# Antibody Fv variants against a bacterial PIN domain-containing protein

Target protein: MKALVDTNIIIDALTGREPFREAAEEIFMLAANQIEDLYITASSAIDIYYLIRKHLHDSEQAKNAISKLFELFYILDVTSEDCRQALLLDIKDYEDAVISCCASCNQMDYIVTRNIKDYNESKIKAVLPDEFIKFVSGEE

Starting Fv: VH: EVTLKESGPALVKPTQTLTLTCTFSGFLFVNPFVLLGWIRQPPGKALEWLANIDFDDDKQYNPSLKNRLTISKDTSKNQVVLTMTNMDPVDTATYYCARFFIYVIDVWGQGTMVTVSS VL: DIQMTQSPSSLSASVGDRVTITCLASEDIDDNLAWYQQKPGKAPKLLIYAADDLESGVPSRFSGSGSGTDYTLTISSLQPEDFATYYCQQYNYYPTTFGGGTKVEIK

Co-folded model of the target and the binder:
């Protein structure tokens, strides 16, 4: 099963925001143990790097932190076509629309996000982190 | 709730090897932004960083002590272990287990006092 | 290694006073500086990171400032619970190093 993880899930782990931190760390555990094929977009990696720099001003240490993230997740290319097609979706947040197009282009089974409403026009089903974790656990 | 708890001997003789264990709970050691490690504080003196380890088994050591330090982890037991060889009375300190978020320490253990004397 | 020099080494103050503690780095540390509070018999507690960012749950009377080599922790109105020892930490250069501490005592 292939699932694209929304940027906000990674941010929950980075900031330690409760109650969302636990679910984000469970997602990281699934990736680390190779239980599921988990993905982020190249555009998400840039957003995450920016937020790491708000906590850590040294660019080399911030790059090291992002490289550890790349050990957990596969990275999907974001193409010019993803950006163009995103304008045609009835999704208010343009970045979420791009993520949706990227997920569709790469044949993802799910998008894992806390913001289901943001993906209401997506061809790829959006699921909450807790629901995704239960789904994966229940299959066994 | 995140907790870190140090365990090990309170008294060590000069030249002996110190082994300290940190048992952590309340989080999964899988977050790429988190390291676990050790810091010491001699009585009345400044804090000194000793070593870090991440979930991926990458390790960093204080260069002034690298010949004497080994850090390891056992994720099945939620433990991080520090070994320090050839102890000397100047190594008398409180030893803290610490959680680092990109080198800033956001969680400290209670500390364990280690005295090195005959 | 980067030398972190704190001043003063100790100070006496009354409740309500404005307290200023300085930390000098031997090289430019690019705002990669944290401040910790330690009470007797307790582990340190993070107050400020990135020179001026307040850790969650820390009272707004604490503030950080500075850049380059010169950094300052300010307590705008000292409270009874603020009597402690304060440490700075640079995390720009390997290895991370700490200041010698500043003990804030009741006058």
């Amino acid at each position: 099963m292939k699932a694209l993880v929304d940027t906000n899930i990674i941010i929950d782990a980075l900031t330690g925001r409760e109650p969302f931190r636990e679910a984000a760390e469970e997602i990281f555990m699934l990736a680390a143990n190779q239980i599921e094929d988990l993905y982020i977009t190249a555009s998400s990696a840039i957003d995450i790097y920016y937020l790491i720099r708000k906590h850590l001003h040294d660019s080399e240490q911030a790059k090291n932190a992002i490289s550890k993230l790349f050990e957990l997740f596969y990275i999907l290319d974001v193409t010019s076509e993803d950006c163009r097609q995103a304008l045609l979706l009835d999704i208010k947040d343009y970045e979420d629309a791009v993520i949706s197009c990227c997920a569709s282009c790469n044949q993802m089974d799910y998008i894992v996000t806390r913001n289901i409403k943001d993906y209401n026009e997506s061809k790829i089903k959006a699921v909450l982190p807790d629901e995704f974790i239960k789904f994966v656990s229940g299959e066994e | 709730e995140v907790t870190l708890k140090e365990s090990g001997p309170a008294l060590v003789k000069p030249t002996q090897t110190l082994t300290l264990t940190c048992t952590f709970s309340g989080f999964l050691f899988v977050n790429p932004f988190v390291l676990l490690g050790w810091i010491r504080q001699p009585p009345g003196k400044a804090l000194e960083w000793l070593a870090n380890i991440d979930f991926d088994d990458d390790k960093q050591y204080n260069p002034s002590l690298k010949n004497r330090l080994t850090i390891s982890k056992d994720t099945s037991k939620n433990q991080v272990v520090l070994t320090m060889t050839n102890m000397d009375p100047v190594d008398t300190a409180t030893y803290y287990c610490a959680r680092f978020f990109i080198y800033v320490i956001d969680v400290w253990g209670q500390g364990t006092m280690v005295t090195v004397s005959s | 290694d980067i030398q972190m020099t704190q001043s003063p080494s100790s100070l006496s103050a009354s409740v309500g006073d404005r307290v200023t503690i300085t930390c000098l780095a031997s090289e430019d540390i690019d705002d990669n500086l944290a401040w910790y509070q330690q009470k007797p018999g307790k582990a340190p507690k993070l107050l400020i990171y990135a020179a001026d960012d307040l850790e969650s749950g820390v009272p707004s009377r604490f503030s950080g400032s500075g850049s380059g080599t010169d950094y300052t922790l300010t307590i705008s109105s000292l409270q009874p619970e603020d009597f402690a020892t304060y440490y700075c930490q640079q995390y720009n250069y390997y290895p991370t190093t700490f200041g010698g501490g500043t003990k804030v005592e009741i006058k």

The site was mostly helical, spanning target A13 and L14, parts of R21–A32 and I48–L72, and within the latter a loop at L56–D58. Numbering is sequential along each chain. Each trial modified the best design so far, called the parent. All structures and binding effects came from computational prediction, not laboratory measurement.

## 1. Heavy-chain G26Y+F27D

In CDR-H1, the G26 backbone hydrogen-bonded to target R21, while F27 only grazed target R21 and E25. Relative to the parent, predicted binding deteriorated. The variant could not be placed reliably, so its contacts offered no explanation.

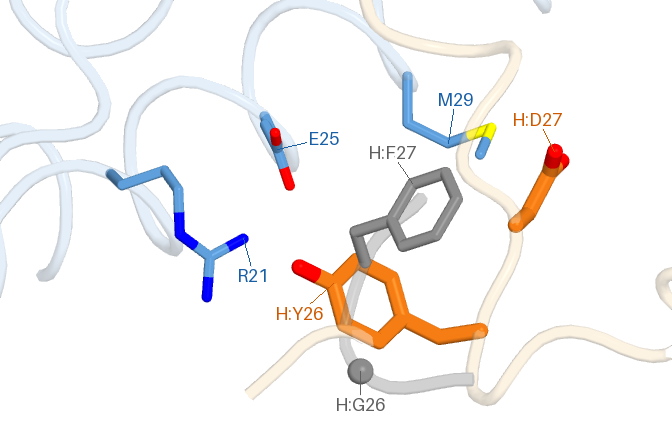
Heavy-chain G26Y+F27D is overlaid on the parent's pose, with old side chains gray, new ones orange, and target R21, E25 and M29 blue. Only one of the repeated predictions is pictured each time, with dashes for its possible hydrogen bonds; a bond that most other predictions lack is treated as absent in the text.

## 2. Heavy-chain I102L

I102 in CDR-H3 rested against target L56. Predicted binding far surpassed the parent's, and the variant became the new parent. L102 met target I52 and H55, while heavy-chain N31 and P32 gained contact with target L14. Moving the side-chain branch outward probably improved the fit against the helix.

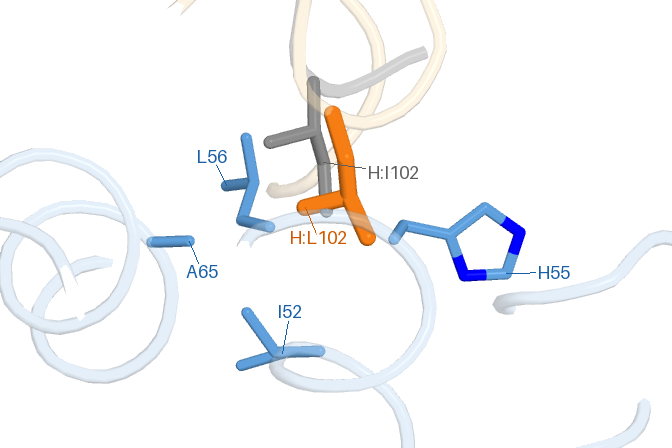
Heavy-chain I102L is shown with target I52, H55 and L56.

## 3. Heavy-chain N31R+L102Y

N31 in CDR-H1 hydrogen-bonded to the target backbone at A13 and L14; L102 touched target I52 and H55. The pair severely impaired modelled binding. R31 formed a salt bridge with target E25 but released L14, whose backbone bonded to Y102 instead. Y102 lost target I52, suggesting that added bulk displaced useful packing.

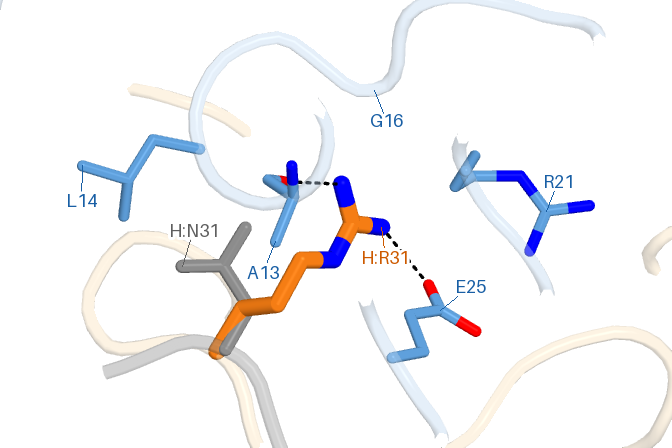
Heavy-chain N31R is shown with target A13, L14 and E25.

## 4. Heavy-chain D106Y + light-chain D30S

D106 in CDR-H3 had no stable target contact, and the D30 backbone in CDR-L1 hydrogen-bonded to target H57. The variant was predicted to bind far better and became the parent. Y106 lay against target H55 and hydrogen-bonded to it, while S30 merely brushed H57. Either the new contact or the removal of negative charge may have helped.

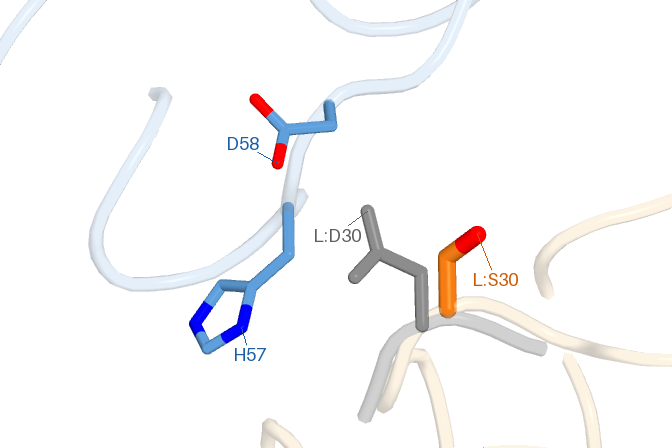
Light-chain D30S is shown with target H57 and D58.

## 5. Heavy-chain Y106L

This mutation replaced the tyrosine bonded to target H55. Its computed effect was roughly neutral, and the parent was retained. L106 made no lasting target contact, so the preceding gain probably owed more to replacing one or both aspartates than to the tyrosine's interactions.

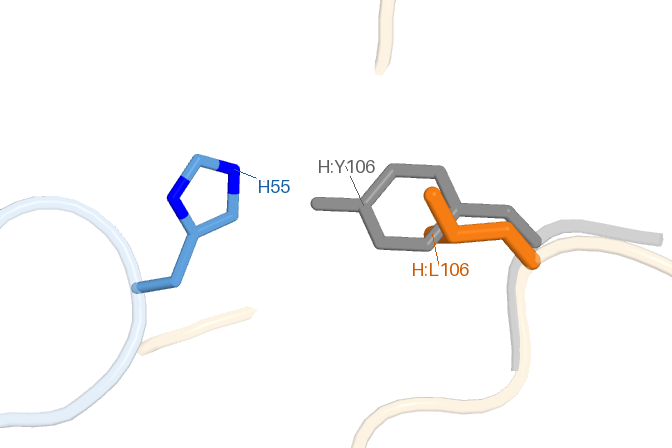
Heavy-chain Y106L is shown with target H55.

## 6. Heavy-chain L35A + light-chain N92P

L35 in CDR-H1 lacked stable target contacts, and N92 in CDR-L3 skimmed target S59 and Q61. Predicted binding improved, and both mutations were carried forward. P92 nestled against target L56, D58 and Q61, and light-chain Y93 engaged the latter two, although heavy-chain Y106 lost its hydrogen bond. Proline may have stiffened the loop favorably, but an indirect contribution from A35 remained possible.

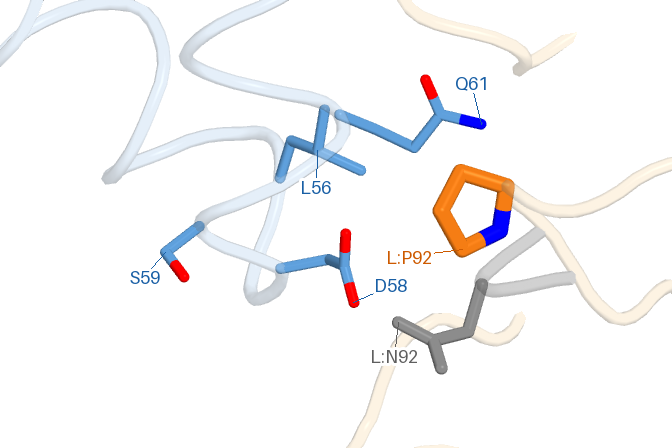
Light-chain N92P is shown with target L56, D58 and Q61.

## 7. Heavy-chain N31L+L102Y

N31 bonded to the backbone of target A13 and L14, and L102 contacted target I52 and H55. Computed binding trailed the parent's by a wide margin. No dependable pose emerged. Leucine cannot make asparagine's side-chain hydrogen bonds, but L102Y, shared with trial 3, could equally have been responsible.

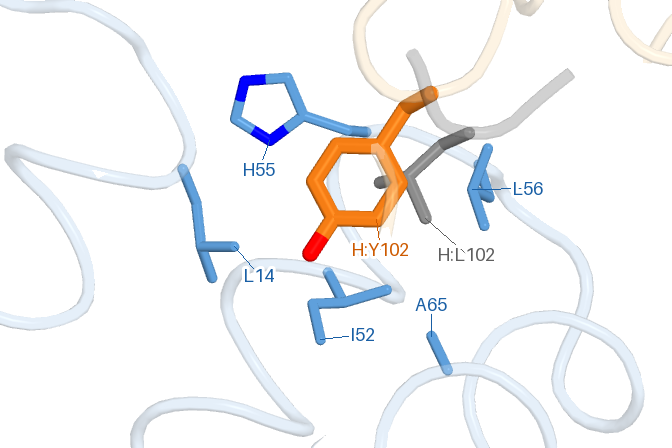
Heavy-chain L102Y is shown with target L14, I52 and H55.

## 8. Heavy-chain F27D

F27 made only glancing contact with target R21 and E25. The mutation greatly impaired predicted binding. The D27 backbone bonded to target E25, bringing like charges together, while heavy-chain G26 and L28 lost their backbone bonds to the target. Repulsion and loop rearrangement probably both contributed.

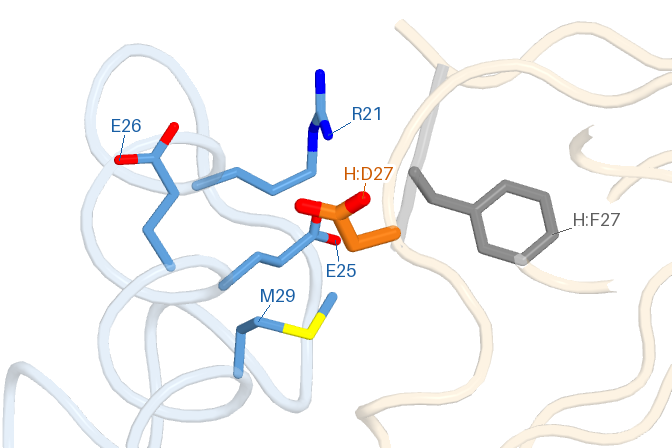
Heavy-chain F27D is shown with target R21, E25 and M29.

## 9. Heavy-chain P32W + light-chain Y49T

P32 in CDR-H1 sat among target L14, F28, K68, L69 and L72; framework Y49 touched target H55. The variant was expected to bind far worse. W32 kept proline's partners and added target A65, but heavy-chain L28, F33 and F55 lost contacts, and T49 did not reach H55. Tryptophan may have crowded out its neighbors, though neither mutation was tested alone.

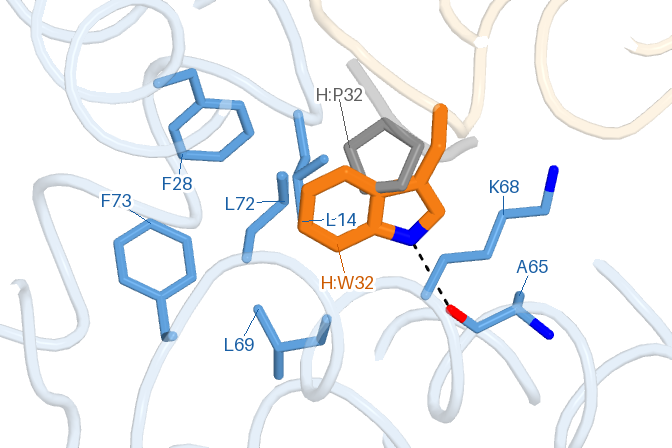
Heavy-chain P32W is shown with target F28, A65, L69 and L72.

## 10. Heavy-chain F27H

F27 lay at the fringe of target R21 and E25. The modelled effect was a reduction in binding. H27 engaged target E25 and M29, but heavy-chain G26 and L28 lost the same backbone bonds as with aspartate. This suggested that phenylalanine maintained the loop's shape, and that charge was only part of the earlier penalty.

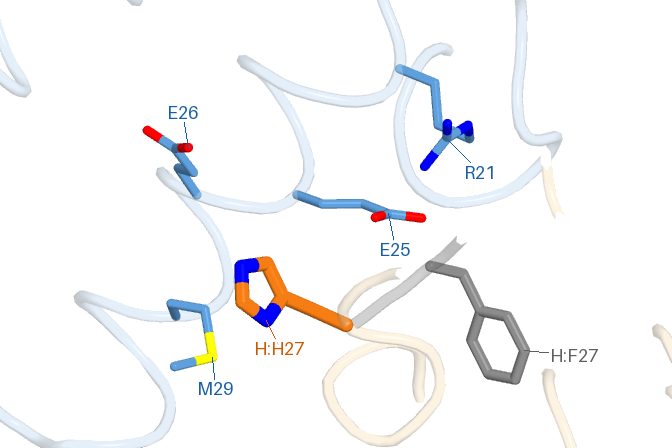
Heavy-chain F27H is shown with target R21, E25 and M29.

## 11. Heavy-chain L28I + light-chain N32F

L28 in CDR-H1 lay along target E25, E26 and M29; N32 in CDR-L1 hydrogen-bonded to the target H57 backbone. Predicted binding deteriorated sharply. I28 lost M29, F32 traded H57 for target L56, D58 and Q61, and heavy-chain Y103 lost Q61. The added aromatic packing apparently could not offset these losses.

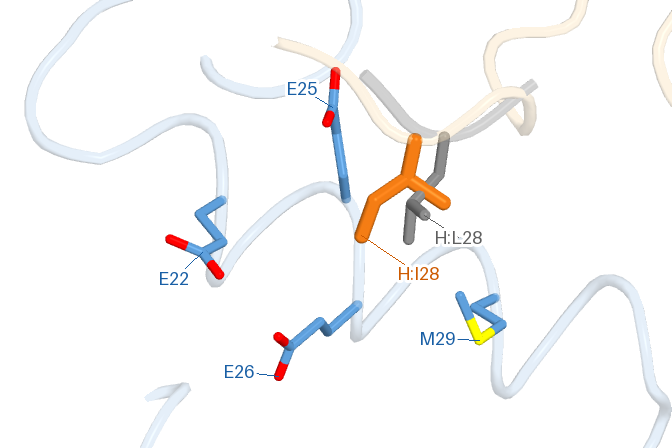
Heavy-chain L28I is shown with target E25, E26 and M29.

## 12. Heavy-chain F33W + light-chain A50H

F33 in CDR-H1 occupied a hydrophobic patch of target L14, I48, I52 and A65; A50 in CDR-L2 grazed target H55 and H57. Modelled binding fell below the parent's. W33 additionally reached target L51 and H50 bonded to H57, but heavy-chain L102 lost I52. The larger ring may have competed with that leucine for space.

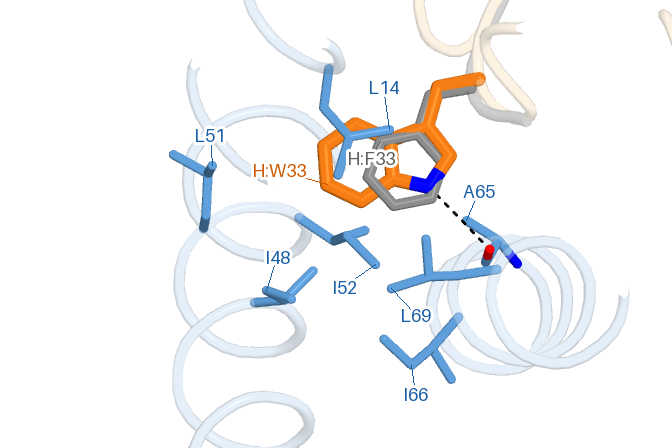
Heavy-chain F33W is shown with target I48, L51, I52 and A65.

## 13. Heavy-chain F33I+F55Y

F33 covered the same hydrophobic patch, and F55 in CDR-H2 leaned on target K68 and L72. The pair impaired predicted binding. I33 retained only target L14, and Y55 only L72. Isoleucine was probably too short to span the patch, although the tyrosine may also have contributed.

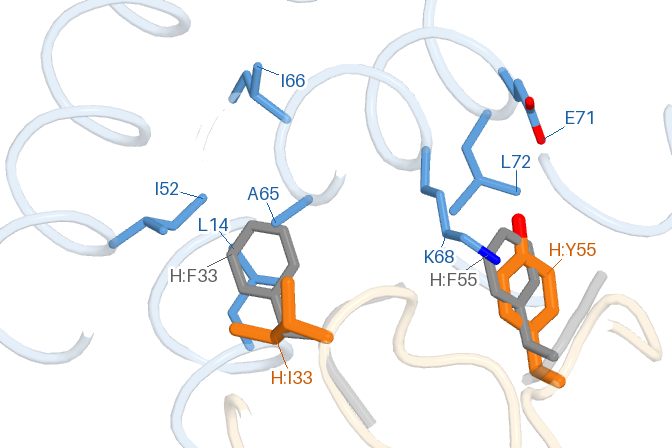
Heavy-chain F33I+F55Y is shown with target L14, I52, K68 and L72.

## 14. Heavy-chain P32E + light-chain Y93L

P32 faced the largely nonpolar surface around target F28 and L69, while Y93 in CDR-L3 hydrogen-bonded to target D58 and E60. The variant was predicted to bind much more weakly. Its pose was uncertain, leaving burial of a charge and loss of the tyrosine's bonds as conjectures.

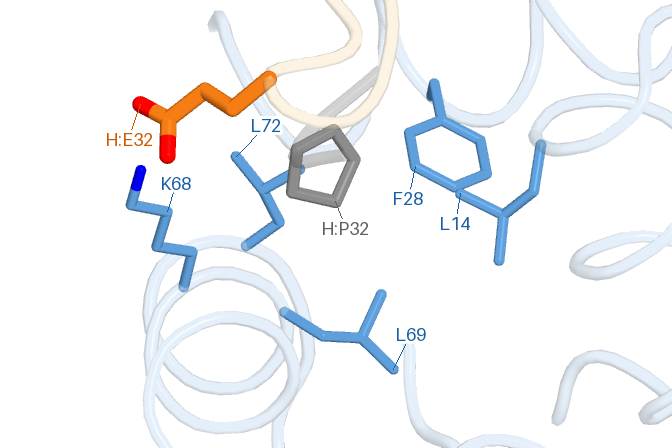
Heavy-chain P32E is shown with target F28, K68, L69 and L72.

## 15. Heavy-chain G26L+F101R

The G26 backbone bonded to target R21, and F101 in CDR-H3 touched target H55. The computed effect was about neutral, so the parent stayed. L26 preserved the bond, and R101 bonded to the target backbone at L14 and T15, while heavy-chain N31 and P32 lost L14. Gains and losses plausibly cancelled.

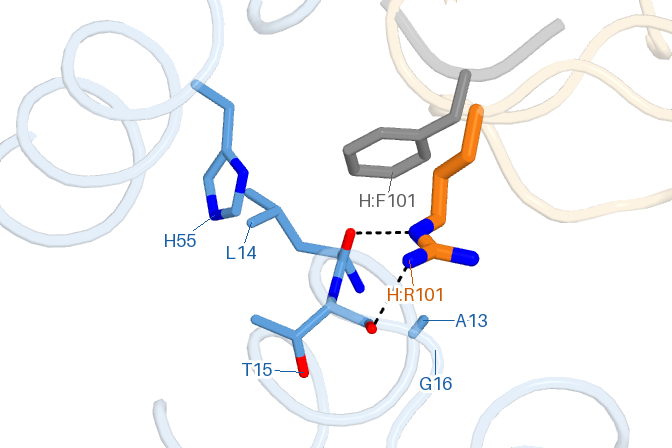
Heavy-chain F101R is shown with target L14, T15 and H55.

## 16. Light-chain N32Y+Y93A

N32 bonded to the target H57 backbone, and Y93 to target D58 and E60. Predicted binding deteriorated greatly. Y32 bonded to the backbone of target H57 and D58, but A93 had no stable contact, and light-chain Y91 and P92 lost target L56. Truncating Y93 or crowding this loop with an aromatic residue, as in trial 11, could explain the decline.

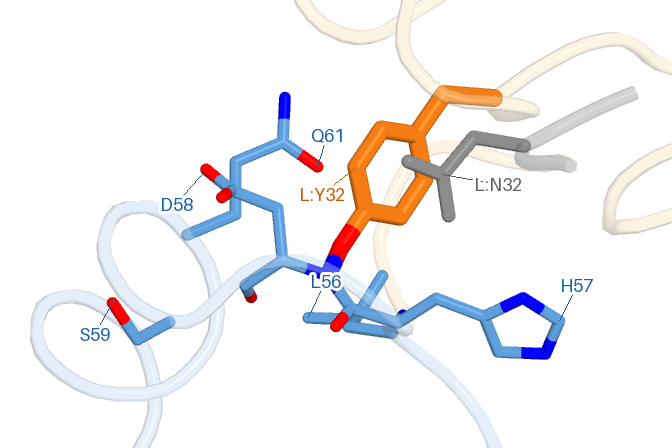
Light-chain N32Y is shown with target L56, H57 and D58.

## Final design and target preferences

The best design, from trial 6, combined heavy-chain L35A+I102L+D106Y with light-chain D30S+N92P. It was predicted to bind far better than the start, with a confidently modelled interface.

Final Fv: VH: EVTLKESGPALVKPTQTLTLTCTFSGFLFVNPFVALGWIRQPPGKALEWLANIDFDDDKQYNPSLKNRLTISKDTSKNQVVLTMTNMDPVDTATYYCARFFLYVIYVWGQGTMVTVSS VL: DIQMTQSPSSLSASVGDRVTITCLASEDISDNLAWYQQKPGKAPKLLIYAADDLESGVPSRFSGSGSGTDYTLTISSLQPEDFATYYCQQYPYYPTTFGGGTKVEIK

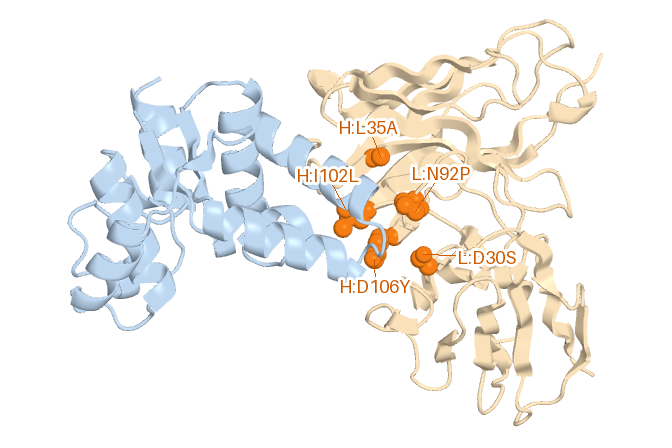
The final complex shows the target in pale blue, the Fv in pale orange, and side chains differing from the start as orange spheres.

In the heavy chain, the predictions favored closely fitted hydrophobic residues: L28 against target M29, compact P32 beside target F28 and L69, and aromatic F33 with L102 around target I52. Heavy-chain N31 supplied hydrogen bonds to the target backbone, and F27 appeared to support CDR-H1. Heavy-chain D54, D56 and D58 formed salt bridges with target K68 but were never varied.

Around the target's L56–D58 loop, the favored light chain had a small polar N32, a rigid P92 and a hydrogen-bonding Y93. Heavy-chain positions 26, 101 and 106 tolerated some change.

The predictions argued against aspartate or histidine at heavy-chain 27. Less conclusively, because those mutations were paired, they disfavored tryptophan at heavy-chain 32 or 33, glutamate at 32, isoleucine at 33, tyrosine at 102, aromatics at light-chain 32, and keeping both heavy-chain D106 and light-chain D30. Overall, they favored side chains that fit without displacing their neighbors' contacts.